# Designing a Minibinder Against a WG Repeat Surface

The target is a WG repeat-containing protein from Bacteroidales, and the binder is an 83-residue helical minibinder.

Target sequence: MAEKNNLYGYVNAKGDTVVACKYLCSYTDTIVRIGFVGDNSGKIRCIDNKGNMLFYVFNFDNGPDYPSEGYFRIIDSNELFGFANTRGNVVIKPQYKFANPFKDGKAKVTNTGQKITADTISESHWYWASNNWFFISHKGKKLLSK

Starting design: SIINQLIAFAQQQGEPEIATTLQQIRGILNLMGPPPSPAQREAARTPEHRRRFRRNRRMLLRALGKFLRQLVRLIRRAIRRRR

This site poses a mixed chemical problem. The target offers aromatic rings (Phe60, Tyr66, Trp126), acidic groups (Glu3, Asp61, Glu123), a basic Lys103, and strands whose glycines, Gly38 and Gly42, leave little side chain to grip. A binder has to cover the greasy parts without stranding polar groups. The starting design does this with helix 2, a proline-rich loop, the short helix 3 and a long, arginine-rich helix 4.

Every structure and every ranking here is computed; none has been measured in a laboratory. Each step mutates the binder and compares it with the template, the best design so far, which changes only when a new design ranks above it.

## Step 1: N30A, L31E and P35A

Problem: Can helix 2 and the loop after it accept two small residues and an acid?

Solution: With N30A, L31E and P35A together, the design ranks far lower, so the template stays. In the template, the Asn30 side chain hydrogen-bonds to the backbone of target Ser41, and Leu31 packs on Gly38, Gly42 and Lys43. Ala30 only grazes Asn59 and Asn62, and Glu31 loses that packing as the pose shifts. Ala35 keeps its backbone bond to Trp126. A likely reason is that a charge replaces a greasy contact, though the mutations aren't separated.

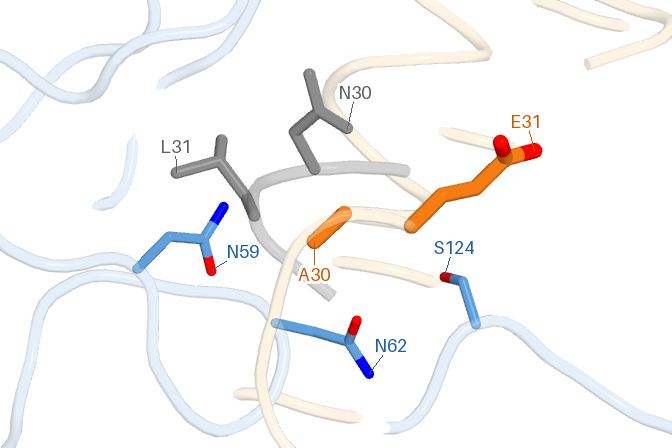
Close-up of L31E and N30A near target Asn59, Asn62 and Ser124, with the old side chains gray, the new ones orange and the target's residues blue. Each close-up shows one of several predicted models, with close polar atoms joined by dashes; only those that persist from model to model count as bonds in the text.

## Step 2: L31Q, S37A and R41Y

Problem: What if position 31 is polar but uncharged, while Ser37 and Arg41 change too?

Solution: L31Q, S37A and R41Y are predicted to diminish binding, and the template is kept. Gln31 gains a hydrogen bond to target Tyr27 and still packs on Gly42, but loses Gly38 and Lys43. Ala37 holds both of Ser37's contacts, with His125 and Trp126. Tyr41 trades a salt bridge with Glu123 for packing on Phe60. Perhaps a polar amide suits this packed spot less well than leucine, but the trio leaves that open.

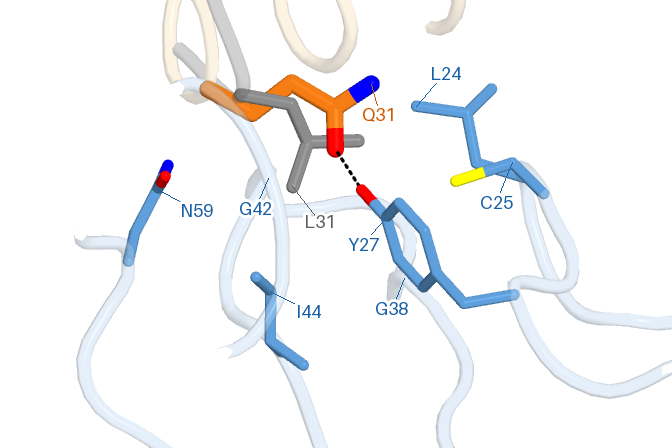
Close-up of L31Q near target Leu24, Tyr27, Gly38, Gly42 and Asn59.

## Step 3: L31M, R41M and H49Y

Problem: Can position 31 take a different greasy side chain while two polar residues are replaced?

Solution: Predicted affinity is about level for L31M, R41M and H49Y, so the template remains. Met31 packs on target Leu24, Cys25, Gly38 and Gly42, and its backbone still bonds to Asn59. Met41 gives up the salt bridge with Glu123. Tyr49 swaps a hydrogen bond to Asp61 for packing on Asp61 and Asn62, while the binder's Arg52 gains a salt bridge with Asp61. Gains and losses may simply offset each other.

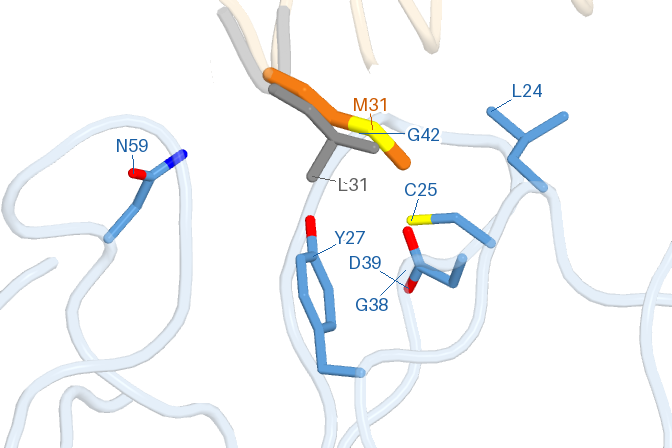
Close-up of L31M near target Leu24, Cys25, Gly38, Gly42 and Asn59.

## Step 4: L31W, P34Y and N56S

Problem: Is there room for large aromatic rings at positions 31 and 34, with a smaller residue at 56?

Solution: L31W, P34Y and N56S together are far inferior by the score, and the template is unchanged. The model doesn't settle on a trustworthy arrangement, so the new contacts can't be read. What was at stake is clear: Leu31's packing, Pro34's contacts with target Ser124 and His125, and Asn56's hydrogen bond to Asn62. Tryptophan's bulk is one possible culprit, but nothing here isolates it.

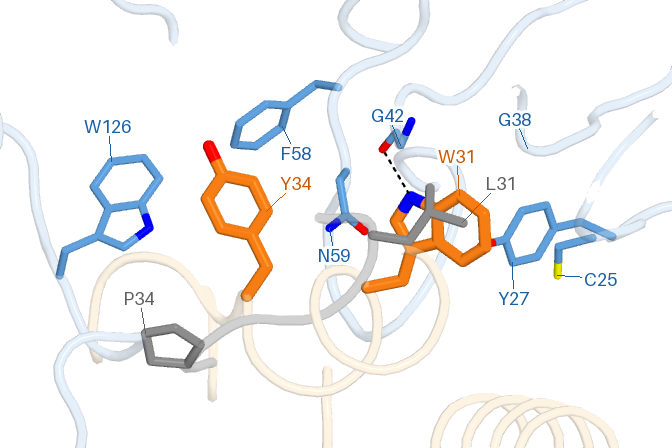
Close-up of L31W and P34Y near target Gly38, Gly42, Asn59 and Trp126.

## Step 5: A44M

Problem: Does a longer, greasy side chain at position 44 of helix 3 find more to hold?

Solution: A44M ranks level with the template, which stays in place. Ala44 packs on target Tyr66, whereas Met44 makes no lasting contact, and the neighboring Gln40 lets go of Tyr127. The contacts look poorer but the ranking doesn't move, which suggests that Ala44's small contact carries little weight.

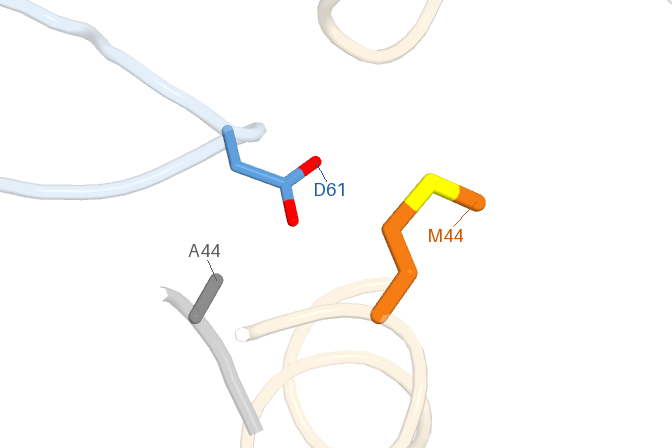
Close-up of A44M near target Asp61, with the old binder laid onto the new pose.

## Step 6: Q40P, E42A and A44R

Problem: How much does the template depend on the contacts of helix 3?

Solution: Q40P, E42A and A44R leave predicted affinity essentially unchanged, and the template carries on. Gln40 had packed on target Phe60, Trp126 and Tyr127, Glu42 had formed a salt bridge with Lys103, and Ala44 had touched Tyr66. None of the three replacements holds a steady contact. The contacts don't explain why this costs nothing; the original ones may contribute little.

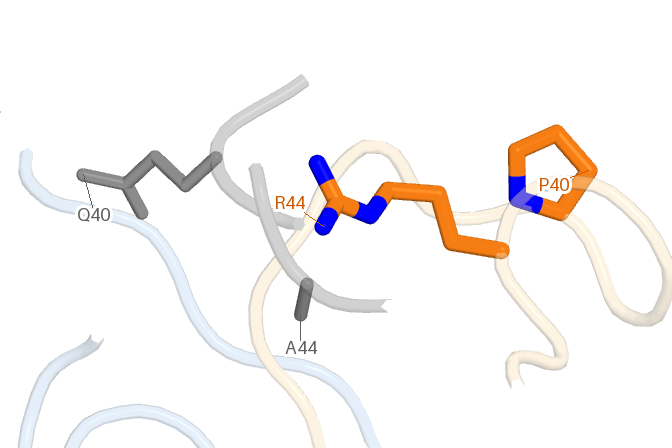
Close-up of Q40P and A44R, with the old binder laid onto the new pose and no target residue near enough to draw.

## Step 7: R45D

Problem: Does reversing the charge at position 45, in the loop before helix 4, matter?

Solution: R45D makes no real difference to the ranking, so the template stands. Neither Arg45 nor Asp45 keeps a steady contact with the target. With nothing nearby to attract or repel, a neutral result is unsurprising.

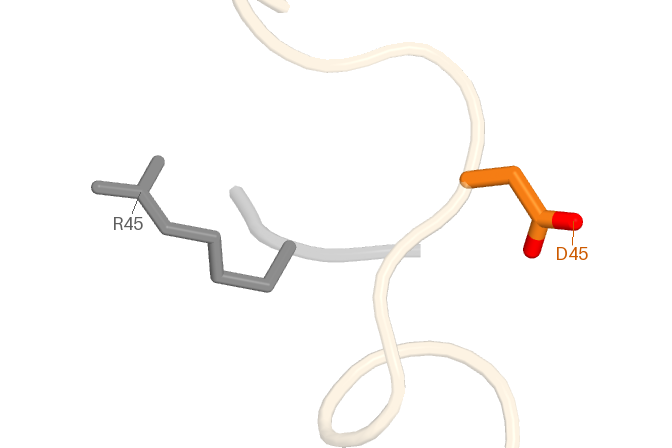
Close-up of R45D, with the old binder laid onto the new pose and no target residue near enough to draw.

## Step 8: H49Y

Problem: What does tyrosine do at position 49 when it is the only change?

Solution: H49Y is on a par with the template by the score, and isn't carried forward. His49 hydrogen-bonds to target Asp61 and packs on it; Tyr49 packs on Asp61 and Asn62 without that bond. Wider aromatic contact may make up for the lost polar one.

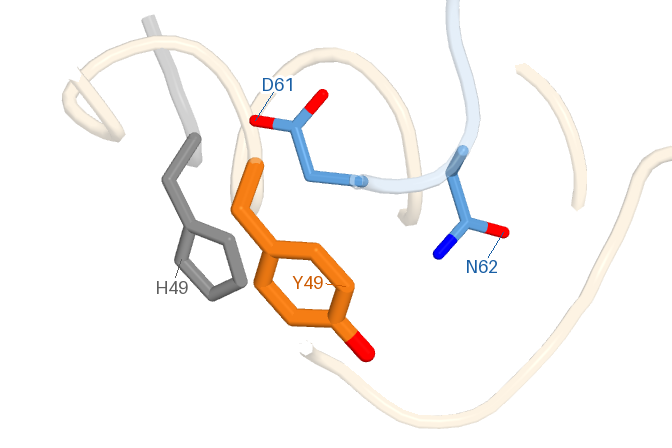
Close-up of H49Y near target Asp61 and Asn62.

## Step 9: Q24V, P35I and R55H

Problem: Can a greasier position 24, a bulkier loop and a smaller basic residue at 55 work together?

Solution: Q24V, P35I and R55H are predicted to bind worse, leaving the template as it was. Val24 still packs on target Leu24, and Ile35 adds contacts with Glu123 and His125 while keeping its backbone bond to Trp126. His55, like Arg55, merely brushes the surface. Elsewhere, Asn30 loses its hydrogen bond to the backbone of Ser41, a plausible cost, though no single mutation can be blamed.

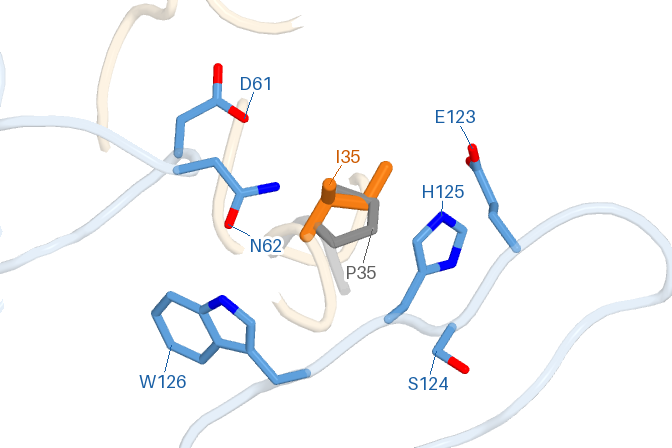
Close-up of P35I near target Glu123, Ser124, His125 and Trp126.

## Step 10: Q24E, L31M and M59L

Problem: Can three side chains facing the target's strands be exchanged for ones of similar size?

Solution: Q24E, L31M and M59L rank about even with the template, which is retained. Glu24 still packs on target Leu24, Met31 reaches Leu24, Cys25 and Gly42, and Leu59 touches Tyr8 as well as Cys25. Similar size probably preserves most of the fit.

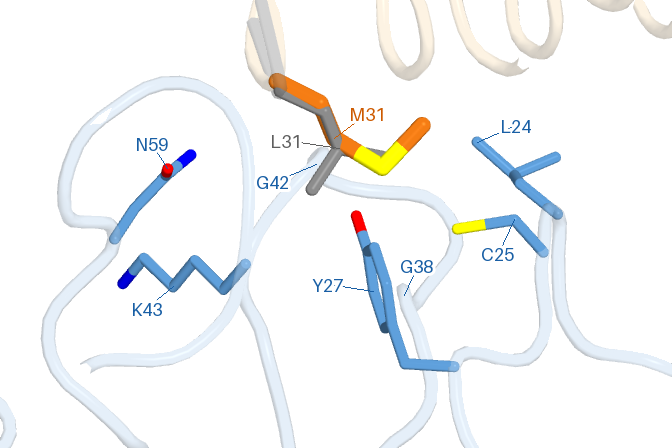
Close-up of L31M near target Leu24, Cys25, Gly38, Gly42 and Asn59.

## Step 11: G33L, S37P and R55A

Problem: Will the loop tolerate a larger residue at 33 and a proline at 37, with Arg55 trimmed?

Solution: G33L, S37P and R55A bring no clear change in predicted affinity, and the template holds. Leu33 adds packing on target Asn59 and keeps the backbone bond to Asn62. Pro37 still packs on His125 but loses the backbone bond to Trp126. Ala55 gives up only a glancing contact. The new packing may balance the lost bond.

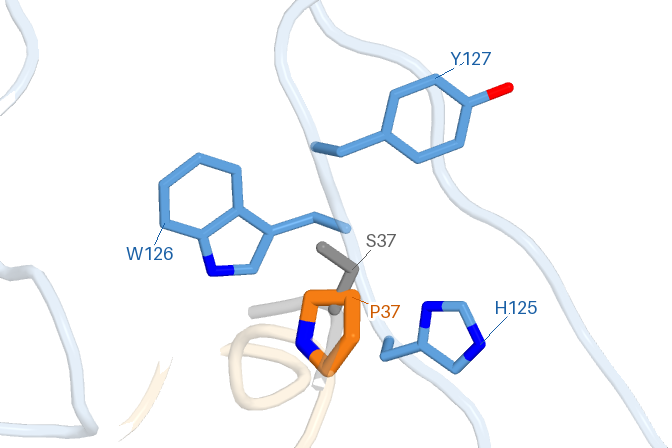
Close-up of S37P near target His125, Trp126 and Tyr127.

## Step 12: N30V, L31Q and P36V

Problem: Can valine stand in for Asn30 and Pro36 while glutamine sits at 31?

Solution: N30V, L31Q and P36V produce a far lower ranking, so the template persists. Val30 packs on target Gly42 but can't make Asn30's side-chain hydrogen bond to Ser41. Gln31 again bonds to Tyr27 and packs only on Gly42. Val36 stays among Phe58, Phe60 and Trp126. The missing bond at 30 is a reasonable suspect, but the mutations came together.

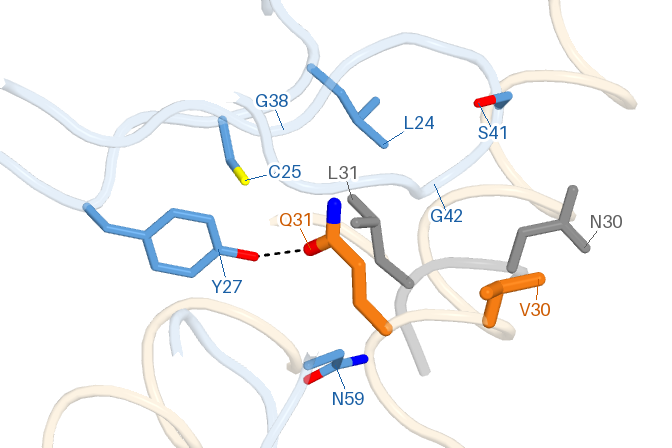
Close-up of L31Q and N30V near target Tyr27, Gly38, Ser41, Gly42 and Asn59.

## Step 13: A63N

Problem: Ala63 on helix 4 touches nothing steadily; can a polar side chain there find a partner?

Solution: A63N is predicted to boost binding and becomes the new template. Asn63 packs on target Tyr8, hydrogen-bonds to it, and also bonds to the backbone of Leu24. As the only mutation, it owns the gain, probably because its amide meets polar groups that alanine can't satisfy.

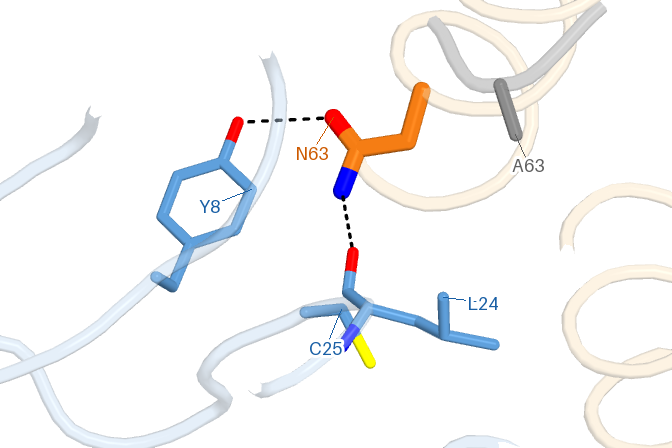
Close-up of A63N near target Tyr8, Leu24 and Cys25, with the old binder laid onto the new pose.

## Step 14: R41K, R55M and R57V

Problem: How many of the binder's arginines can be replaced?

Solution: R41K, R55M and R57V drop the design far down the ranking, and the A63N template stays. Lys41 grazes target Phe60 and Asp61 just as Arg41 does, and Met55 gains packing on Tyr27. Val57, however, loses Arg57's hydrogen bond to Asn62. A nonpolar side chain can't replace that bond, which may explain part of the fall.

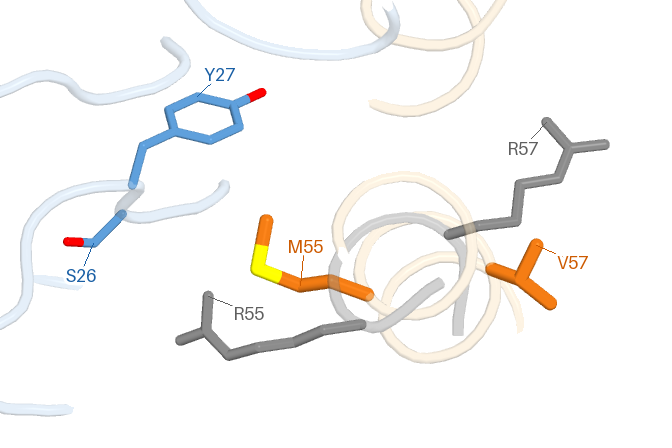
Close-up of R55M and R57V near target Ser26 and Tyr27, with the old binder laid onto the new pose.

## Step 15: L31A, P34Y and Q70Y

Problem: Can a tyrosine in the loop pay for a smaller residue at 31 and a changed position 70?

Solution: L31A, P34Y and Q70Y come out roughly equal to the template, which isn't replaced. Ala31 packs only on target Gly42 but keeps its backbone bond to Asn59. Tyr34 adds Thr117 and a hydrogen bond to Asp119, while Tyr70 loses Gln70's bond to Asn6. The loop's gains may cover the losses elsewhere.

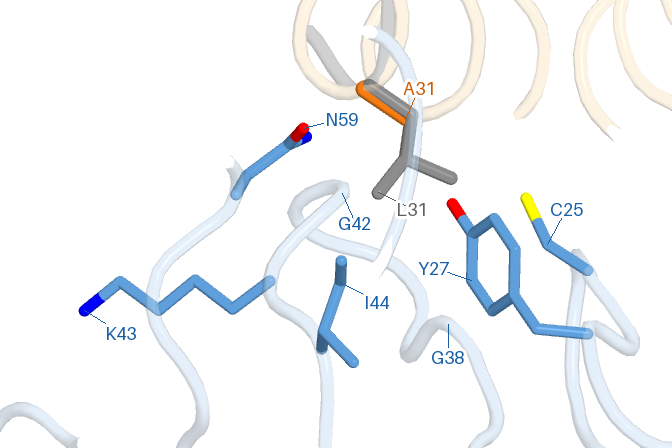
Close-up of L31A near target Gly38, Gly42, Lys43 and Asn59.

## Step 16: A43L, A44M and F53A

Problem: Can helix 3 offer a broader greasy face while Phe53 on helix 4 is cut back?

Solution: A43L, A44M and F53A rank higher together and become the template, alongside A63N. Leu43, where alanine had no steady contact, packs on target Asn100 and Pro101. Met44 packs on Phe60, Tyr66 and Pro101, and Ala53 keeps Asp61 but leaves Asn62. Nonpolar side chains plausibly suit this ring-rich patch, though the three aren't separated, and A44M alone was neutral in the earlier template.

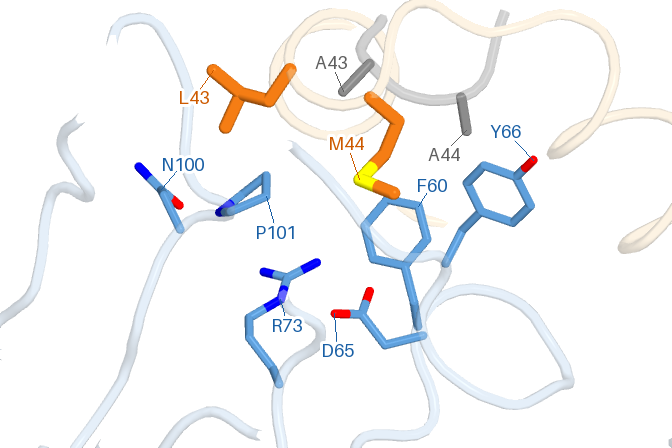
Close-up of A44M and A43L near target Phe60, Tyr66, Asn100 and Pro101.

## The best design

The overall best is the starting design plus A43L, A44M, F53A and A63N. It is predicted to bind far better than the start.

Best design: SIINQLIAFAQQQGEPEIATTLQQIRGILNLMGPPPSPAQRELMRTPEHRRRARRNRRMLLRNLGKFLRQLVRLIRRAIRRRR

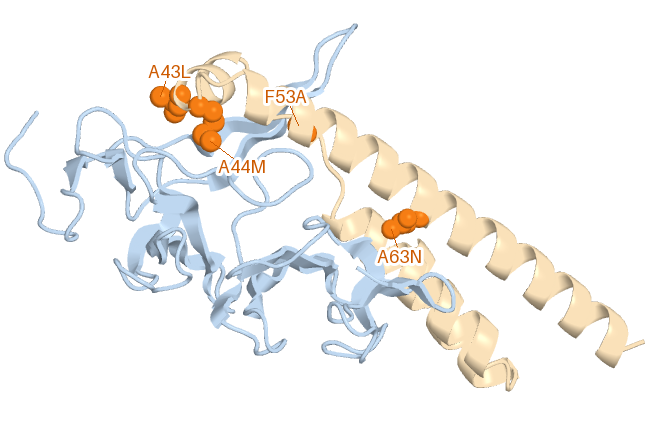
The whole complex, target pale blue and binder pale orange, with the side chains that differ from the start as orange spheres.

## What this target wants from a binder

The predictions favor a polar side chain at position 63, where asparagine meets target Tyr8 and the backbone of Leu24; this is the clearest lesson, since it was tested alone. They also favor keeping Asn30, whose bond to Ser41 is missing in three losing designs, always amid other changes.

Position 31 appears to want a modest nonpolar side chain: leucine, methionine and alanine all appear in designs that hold their rank, while glutamate, glutamine and tryptophan appear only in ones that fall. At 43 and 44, leucine and methionine look useful as a set with F53A, covering Phe60, Tyr66 and Pro101. Arg57 is worth keeping until it is tested alone.

Positions 45 and 49 seem tolerant, judging by R45D and H49Y. What to avoid, on this evidence, is charge or great bulk at 31 and the casual loss of side-chain hydrogen bonds at 30 and 57.